Researcher: The target is L-ectoine synthase from Alphaproteobacteria.

Target sequence: MIVRDFNKIIKDERERVVSDAQWSSVRMLLADDGMGFSFHITFLEPGSEHTFEYKNHFESVYCMQGKGSITDIATGETHEIKPGVMYALDKHDRHILRAEEELVMACCFNPPVTGKEVHQADGSYALESA

Starting minibinder: SDDEILERANRRLEREGATSAERLRFLIFLQGVFNKMDQLRRRGGEDSEEFDRYIEEIIEAMERRIERVRERKRRQ

A model of the two together, with the target as the first chain:
């Protein structure tokens, strides 16, 4: 059984936190935990817009707080994001994620991220070798 | 030290009238910055263009966060 406390991570385990200019991610499960997926809480800055594509992972995301939208670039469809909405990138979908209010999101990646990834110029994570 | 930077940032945000939630979000942001800086140093060192670009973006992000607090205070 693995138990991690978000507030203890913030205080004592800064290595689980990664930030870019307009988003932060608090990693609660990573590849080394052996679960077959990673799990984290992500904060997107109000007014931010991001183009993401996770070529090496499926991602499931649940909105805990905030307001924004997600646009599927392949179809041009835009969906509202608000508390209770989830989306899953089952085709590694390239998408535009917009935060109108700060978004607080629970995110699951399979296969898991290692926590050492750096975003590529195309908005993706490269798969880290073990 | 990183702890000294966090304390100074927190005191600055308190002076600007930041809420507890705003201060917590800034703490999370800075923790992630310190970790990312360590990762970038291990990959290419502090002389890389990637590291320089990241630092410039972070400085702008810090200013934007402070301005957001000020803007909220002006509307209150």
């Amino acid at each position: 059984m693995i138990v991690r406390d978000f507030n203890k991570i913030i205080k004592d385990e800064r290595e689980r936190v990664v930030s870019d200019a307009q988003w932060s991610s608090v990693r609660m499960l990573l590849a080394d935990d052996g679960m077959g997926f990673s799990f984290h809480i992500t904060f997107l800055e109000p007014g931010s817009e991001h183009t993401f594509e996770y070529k090496n992972h499926f991602e499931s995301v649940y909105c805990m707080q905030g307001k924004g939208s997600i646009t599927d670039i392949a179809t041009g469809e835009t969906h509202e994001i608000k508390p209770g909405v989830m989306y899953a990138l089952d085709k590694h979908d390239r998408h535009i994620l917009r935060a109108e209010e700060e978004l607080v999101m629970a995110c699951c990646f399979n296969p898991p991220v290692t926590g050492k990834e750096v975003h590529q110029a195309d908005g993706s994570y490269a798969l880290e070798s073990a | 030290s990183d702890d000294e930077i966090l304390e100074r940032a927190n005191r600055r945000l308190e002076r600007e009238g930041a809420t507890s939630a705003e201060r917590l979000r800034f703490l999370i942001f800075l923790q992630g910055v310190f970790n990312k800086m360590d990762q970038l140093r291990r990959r290419g060192g502090e002389d890389s263009e990637e590291f320089d670009r990241y630092i410039e973006e972070i400085i702008e992000a810090m200013e934007r966060r402070i301005e957001r607090v000020r803007e909220r205070k002006r509307r209150q």

Modeller: Every structure and outcome here comes from computation, with no measured affinity behind it.

Researcher: The first design makes G32I and A61V. Binder G32, in helix 2, grazes the target's V17–S19 strand, and A61, in helix 3, rests on target A21.

Modeller: The modelled interface deteriorates sharply. I32 packs against target V17, S24 and F43, and V61 against E45, but the pose shifts and binder F29 loses its backbone hydrogen bond to target S19. The added bulk probably prevents a close approach.

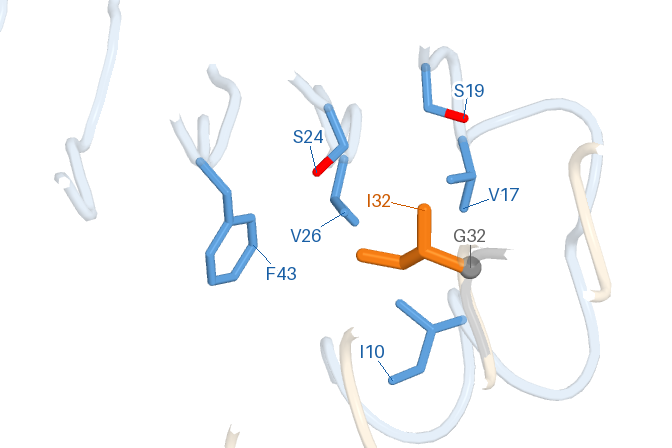
G32I, with the old binder overlaid on the new pose, shows the old side chain in gray, the new in orange and target V17, S24 and F43 in blue. The close-ups each come from a single predicted structure, whose polar contacts are dashed; the text follows the consensus of the predictions, so the two can differ.

Researcher: What about F34W, R43S and R68Q? In helix 2, F34 skims target R14 and R43 contacts target V118. In helix 3, R68 touches target P46 and forms a salt bridge with E45.

Modeller: This is computed to be highly unfavorable, and no reliable pose emerges. Losing the salt bridge may contribute, but the mutations can't be separated.

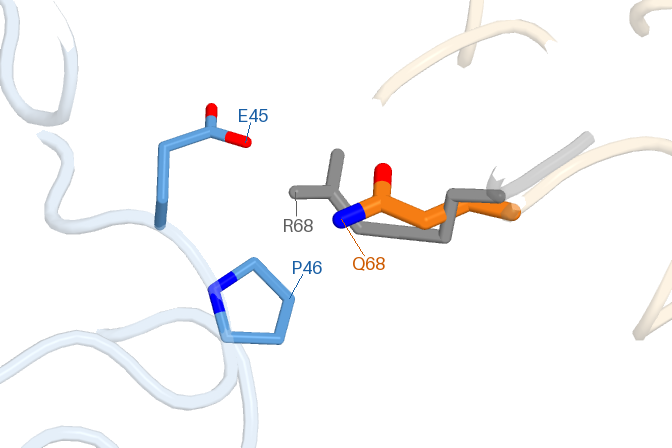
R68Q is overlaid on the earlier pose beside target E45 and P46.

Researcher: And N35P with E50N? N35, in helix 2, hydrogen-bonds to the backbone of target E15 and V17. E50 has no lasting target contact.

Modeller: The design is predicted to bind much more weakly. Neither new residue holds a contact. Proline can't donate hydrogen bonds and tends to distort helices, so it is the likelier cause.

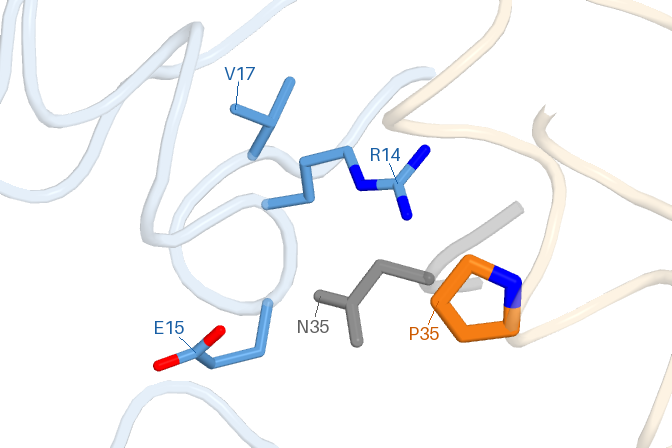
N35P appears with target R14, E15 and V17.

Researcher: Next come A21E, V33I and Y54F. Binder A21 makes no stable contact, V33 brushes target S19, and Y54, in helix 3, hydrogen-bonds to that serine's backbone.

Modeller: The modelled interface improves, and this becomes the template. I33 packs against target S19, E21 grazes target Q65, and F54 gives up the hydrogen bond. Binder K36 gains a salt bridge to target D20, and R64 a hydrogen bond to target A21's backbone. These may outweigh the loss, though no single mutation can take the credit.

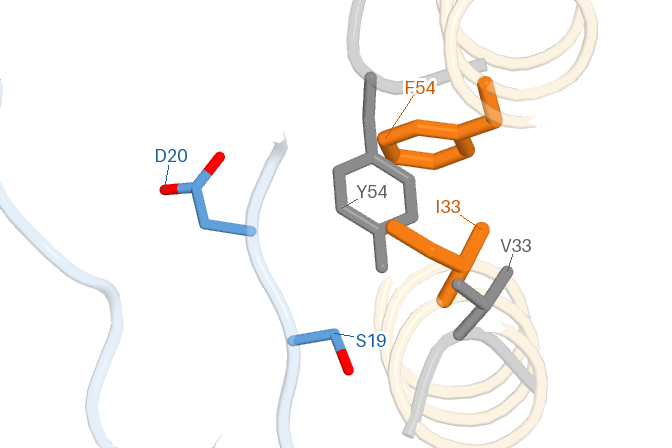
V33I and Y54F are shown near target S19 and D20.

Researcher: On that template, what do F26M, Q39M and E60A do? Only Q39, in helix 2, reaches the target, lightly, at its G115–E117 loop.

Modeller: Predicted binding is essentially unchanged, so the template stays. M39 lies against target K116 and V118 without evident benefit, and the other two remain out of contact.

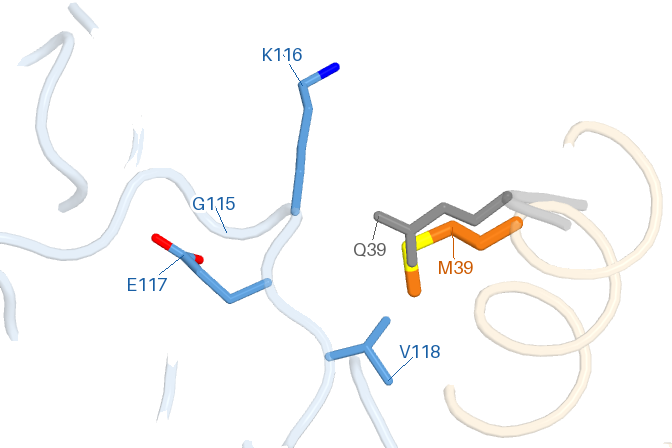
Q39M sits beside the target's G115–V118 loop.

Researcher: Consider L24Y, I28F and Q31W, along helix 2. L24 contacts target I10, I28 contacts target F6 and I10, and Q31 contacts target R14 and V17.

Modeller: They are predicted to diminish binding greatly. Y24 keeps target I10 and W31 adds I10 and K11, but F28 leaves F6 and I10 for V17, S24, V26 and F43. So many aromatic rings may fit this surface poorly despite touching more of it.

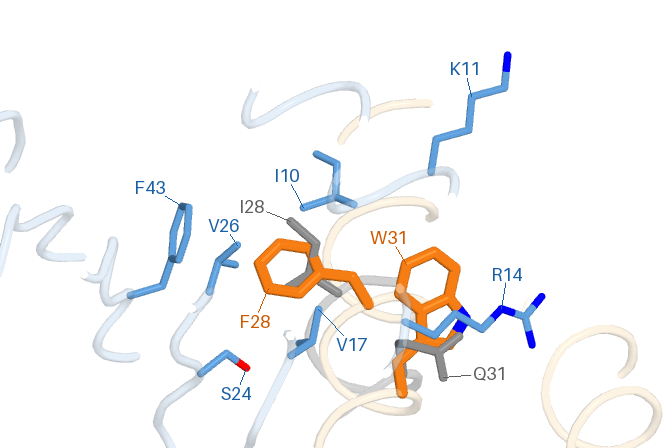
I28F and Q31W are drawn with target I10, R14, V17 and F43.

Researcher: How about G32S, N35K and R65K? G32 skims the target strand, N35 now bonds to the backbone of target R14 and V17, and R65, in helix 3, pairs with target E45.

Modeller: The computed result is strongly unfavorable, with no trustworthy pose. Even serine may crowd position 32, and lysine may be unable to reproduce asparagine's hydrogen bonds.

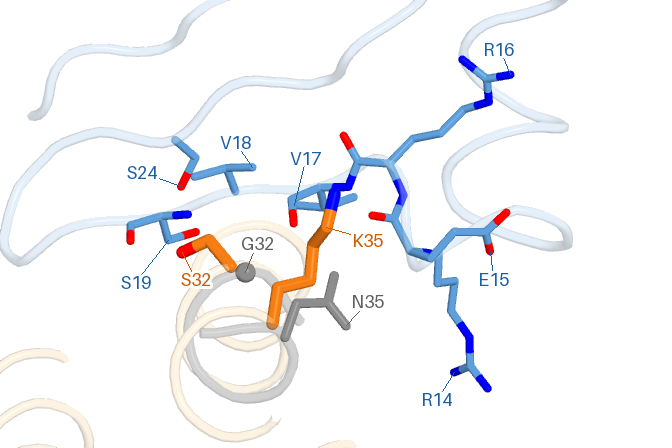
N35K and G32S are overlaid on the earlier pose along target R14–S19.

Researcher: Then L6M, I33F and N35D? L6, in helix 1, grazes target R14, I33 rests on target S19, and N35 makes those backbone bonds.

Modeller: The modelled interface deteriorates markedly. M6 has no lasting contact, F33 touches target S19 and D20, and D35 only skims target V17. Aspartate has asparagine's shape but lacks its hydrogen-bond donor, which may explain the lost bonds.

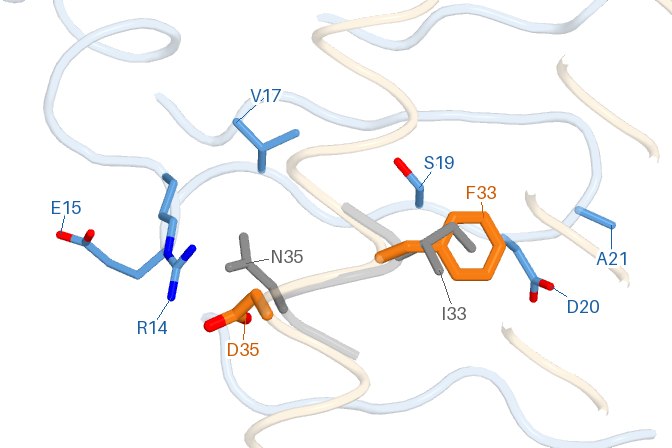
N35D and I33F appear with target R14, V17, S19 and D20.

Researcher: Take F29M, R64F and R68E. F29, in helix 2, covers target S19 and A21. Both arginines form salt bridges with target E45, and R64 also bonds to target A21's backbone.

Modeller: Predicted binding is greatly diminished, and the pose is uncertain. Removing both positive charges and placing a negative one near target E45 is a plausible cause, though F29M may contribute.

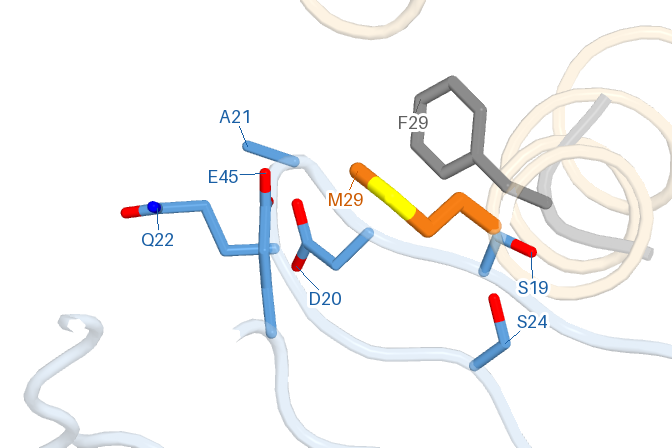
F29M is overlaid on the earlier pose near target S19 and A21.

Researcher: What of R25V and R65N? R25, in helix 2, lies against target F43 and forms a salt bridge with E102. R65 forms one with target E45.

Modeller: This design is predicted to bind more weakly. V25 still touches target F43 and E102, and N65 brushes E45, but both salt bridges disappear. Packing alone seems a poor substitute.

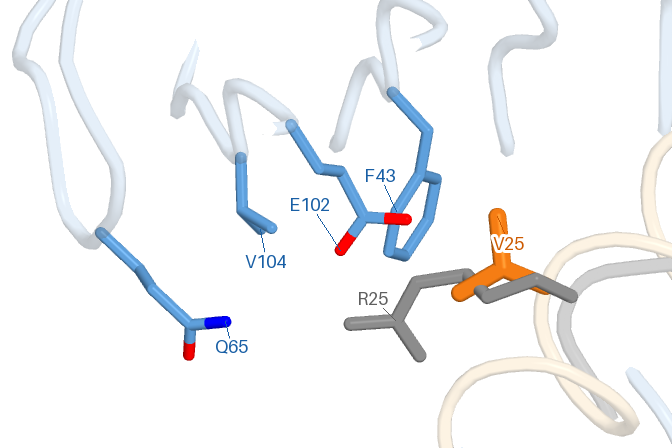
R25V is shown with target F43 and E102.

Researcher: And L24F with R68K? L24 contacts target I10, while R68 contacts target P46 and pairs with E45.

Modeller: The pair is computed to be unfavorable. F24 adds contact with target F6, but K68 loses the salt bridge and just grazes P46. Arginine's reach may matter as well as its charge.

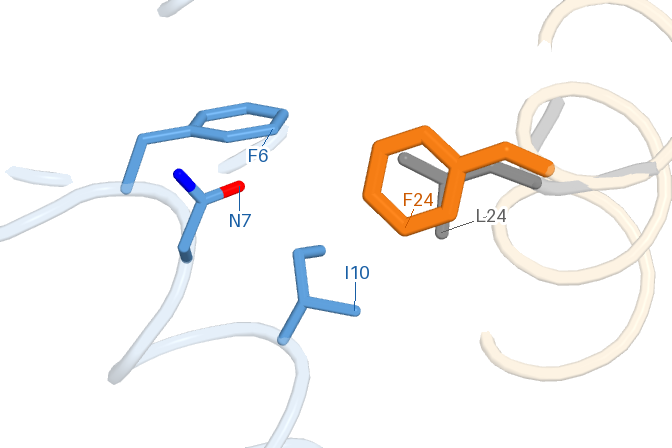
L24F appears with target F6, N7 and I10.

Researcher: Now E21K, F29Y and R43H, all in helix 2. E21 skims target Q65, F29 covers target S19 and A21, and R43 now only brushes target V118.

Modeller: The modelled interface holds about level. K21 grazes target Q65 and E102, and H43 loses contact. Y29 keeps the packing and backbone bond at target S19, which may be what counts there.

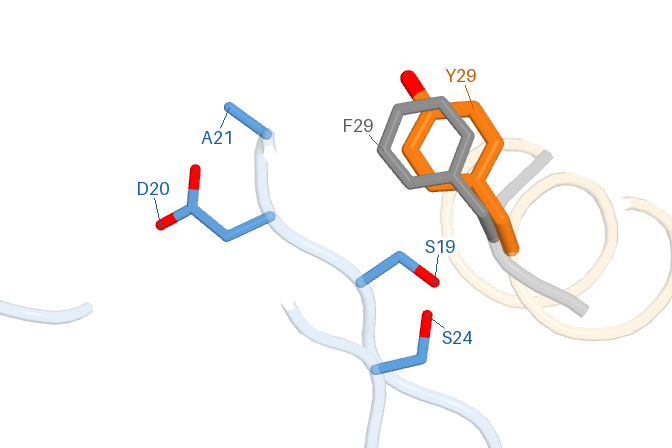
F29Y is drawn with target S19, D20 and A21.

Researcher: What happens with R25L and K36N? In helix 2, R25 pairs with target E102 and K36 with target D20.

Modeller: They are predicted to diminish binding. L25 keeps target F43 and N36 bonds to target S19's backbone, but both salt bridges go. As with valine, a hydrophobic residue at 25 leaves target E102 without its partner, a likely cost.

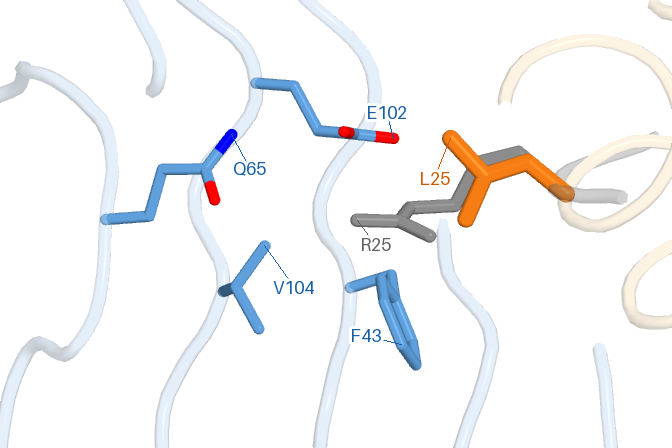
R25L sits near target F43 and E102.

Researcher: Suppose F29Y comes with D3Q. F29 lies over target S19 and A21, and D3, in helix 1, forms a salt bridge with target R14.

Modeller: Predicted binding hardly moves. Y29 again holds target S19, and Q3 loses contact, suggesting that this salt bridge is dispensable.

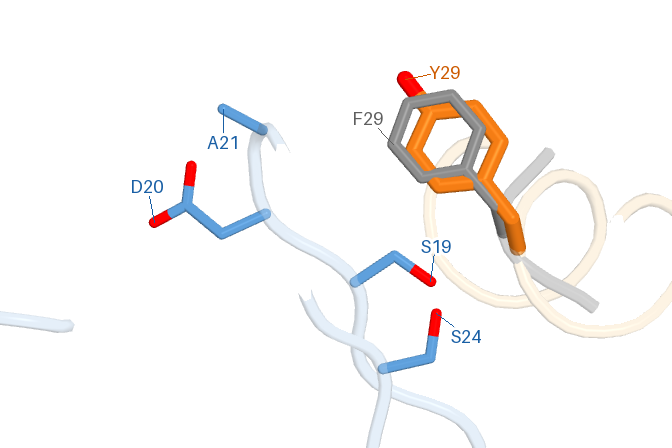
F29Y appears beside target S19, A21 and S24.

Researcher: How do L24V, N35Y and R64M fare? L24 touches target I10, N35 bonds to the backbone of target R14 and V17, and R64 engages target A21 and E45.

Modeller: The modelled interface deteriorates. V24 only grazes target I10 and M64 loses contact. Y35 packs against target E15 and V18 and bonds to G115's backbone, which apparently doesn't offset the losses.

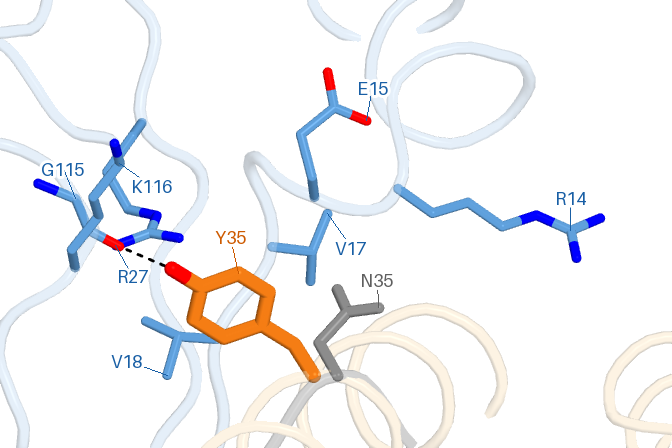
N35Y is shown with target E15, V18 and G115.

Researcher: And L24Q with I33A? L24 rests on target I10, and I33 on target S19.

Modeller: This design is predicted to bind more tightly and becomes the template. Q24 keeps target I10 and adds a hydrogen bond to N7, while A33 just brushes S19. Binder Q39 and R43 settle against target V118. Glutamine probably suits a spot with both polar and hydrophobic neighbors, though alanine may also help.

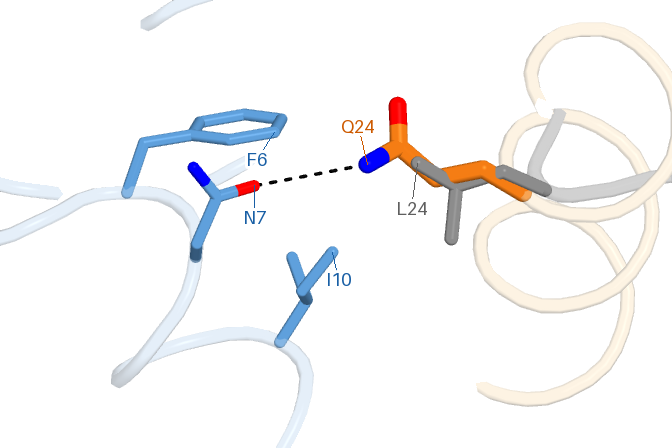
L24Q is drawn with target F6, N7 and I10.

Researcher: From there, what about K36R and K73V? K36 pairs with target D20, and K73, in helix 3, has no stable contact.

Modeller: The computed effect is neutral. V73 stays out of contact, and R36 loses the salt bridge, skimming target S19 and V118. That bridge seems optional, which points toward R25L in the earlier R25L and K36N design.

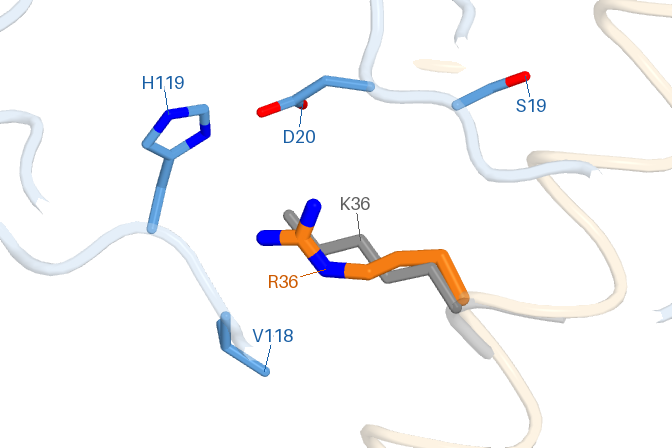
K36R appears with target S19, D20 and V118.

Researcher: What about D3E, Q39M and E49P? D3 pairs with target R14, Q39 contacts target V118, and E49, in helix 3, makes no lasting contact.

Modeller: The modelled interface is much the same, so the template stays. E3 preserves the salt bridge and P49 remains out of contact. M39 adds target K116, again with no evident gain.

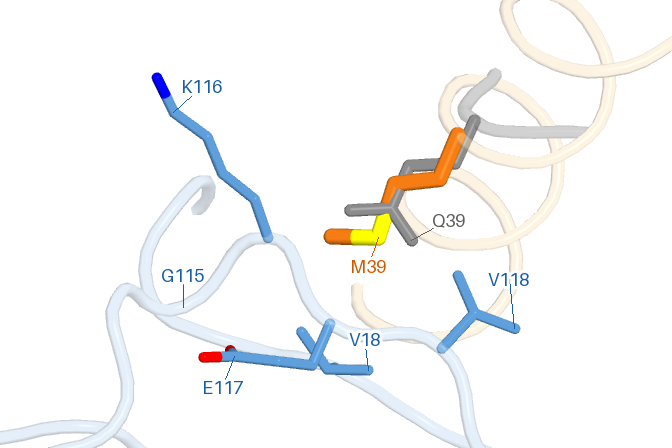
Q39M is shown near target K116 and V118.

Researcher: Which design is best overall?

Modeller: The one carrying A21E, L24Q, V33A and Y54F. Its interface is confidently modelled, and it is predicted to bind far more tightly than the starting design.

Final sequence: SDDEILERANRRLEREGATSEERQRFLIFLQGAFNKMDQLRRRGGEDSEEFDRFIEEIIEAMERRIERVRERKRRQ

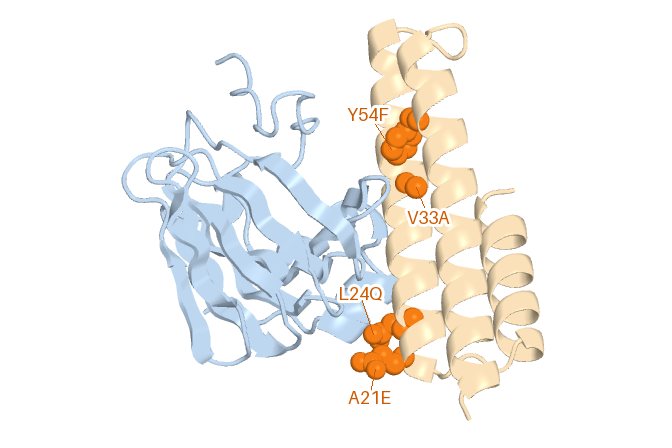
The final complex shows the target in pale blue, the binder in pale orange and the mutated side chains as orange spheres.

Researcher: So what does this target want from a binder?

Modeller: The predictions favor a closely seated helix 2, though every mutation comes with others, so individual roles are inferred. They favor glutamine at 24 for target N7 and I10, isoleucine at 28 for F6 and I10, and glutamine at 31 for R14 and V17. Along the target's V17–S19 strand, they favor phenylalanine or tyrosine at 29, glycine at 32 and asparagine at 35, with alanine sufficient at 33. Arginines suit the target's acidic residues, with 25 facing E102, and 64 and 68 facing E45. Binder positions 3, 36 and 39 look more tolerant. The predictions argue against crowding 24, 28 and 31 with aromatics, enlarging G32, replacing N35 or giving up those arginines.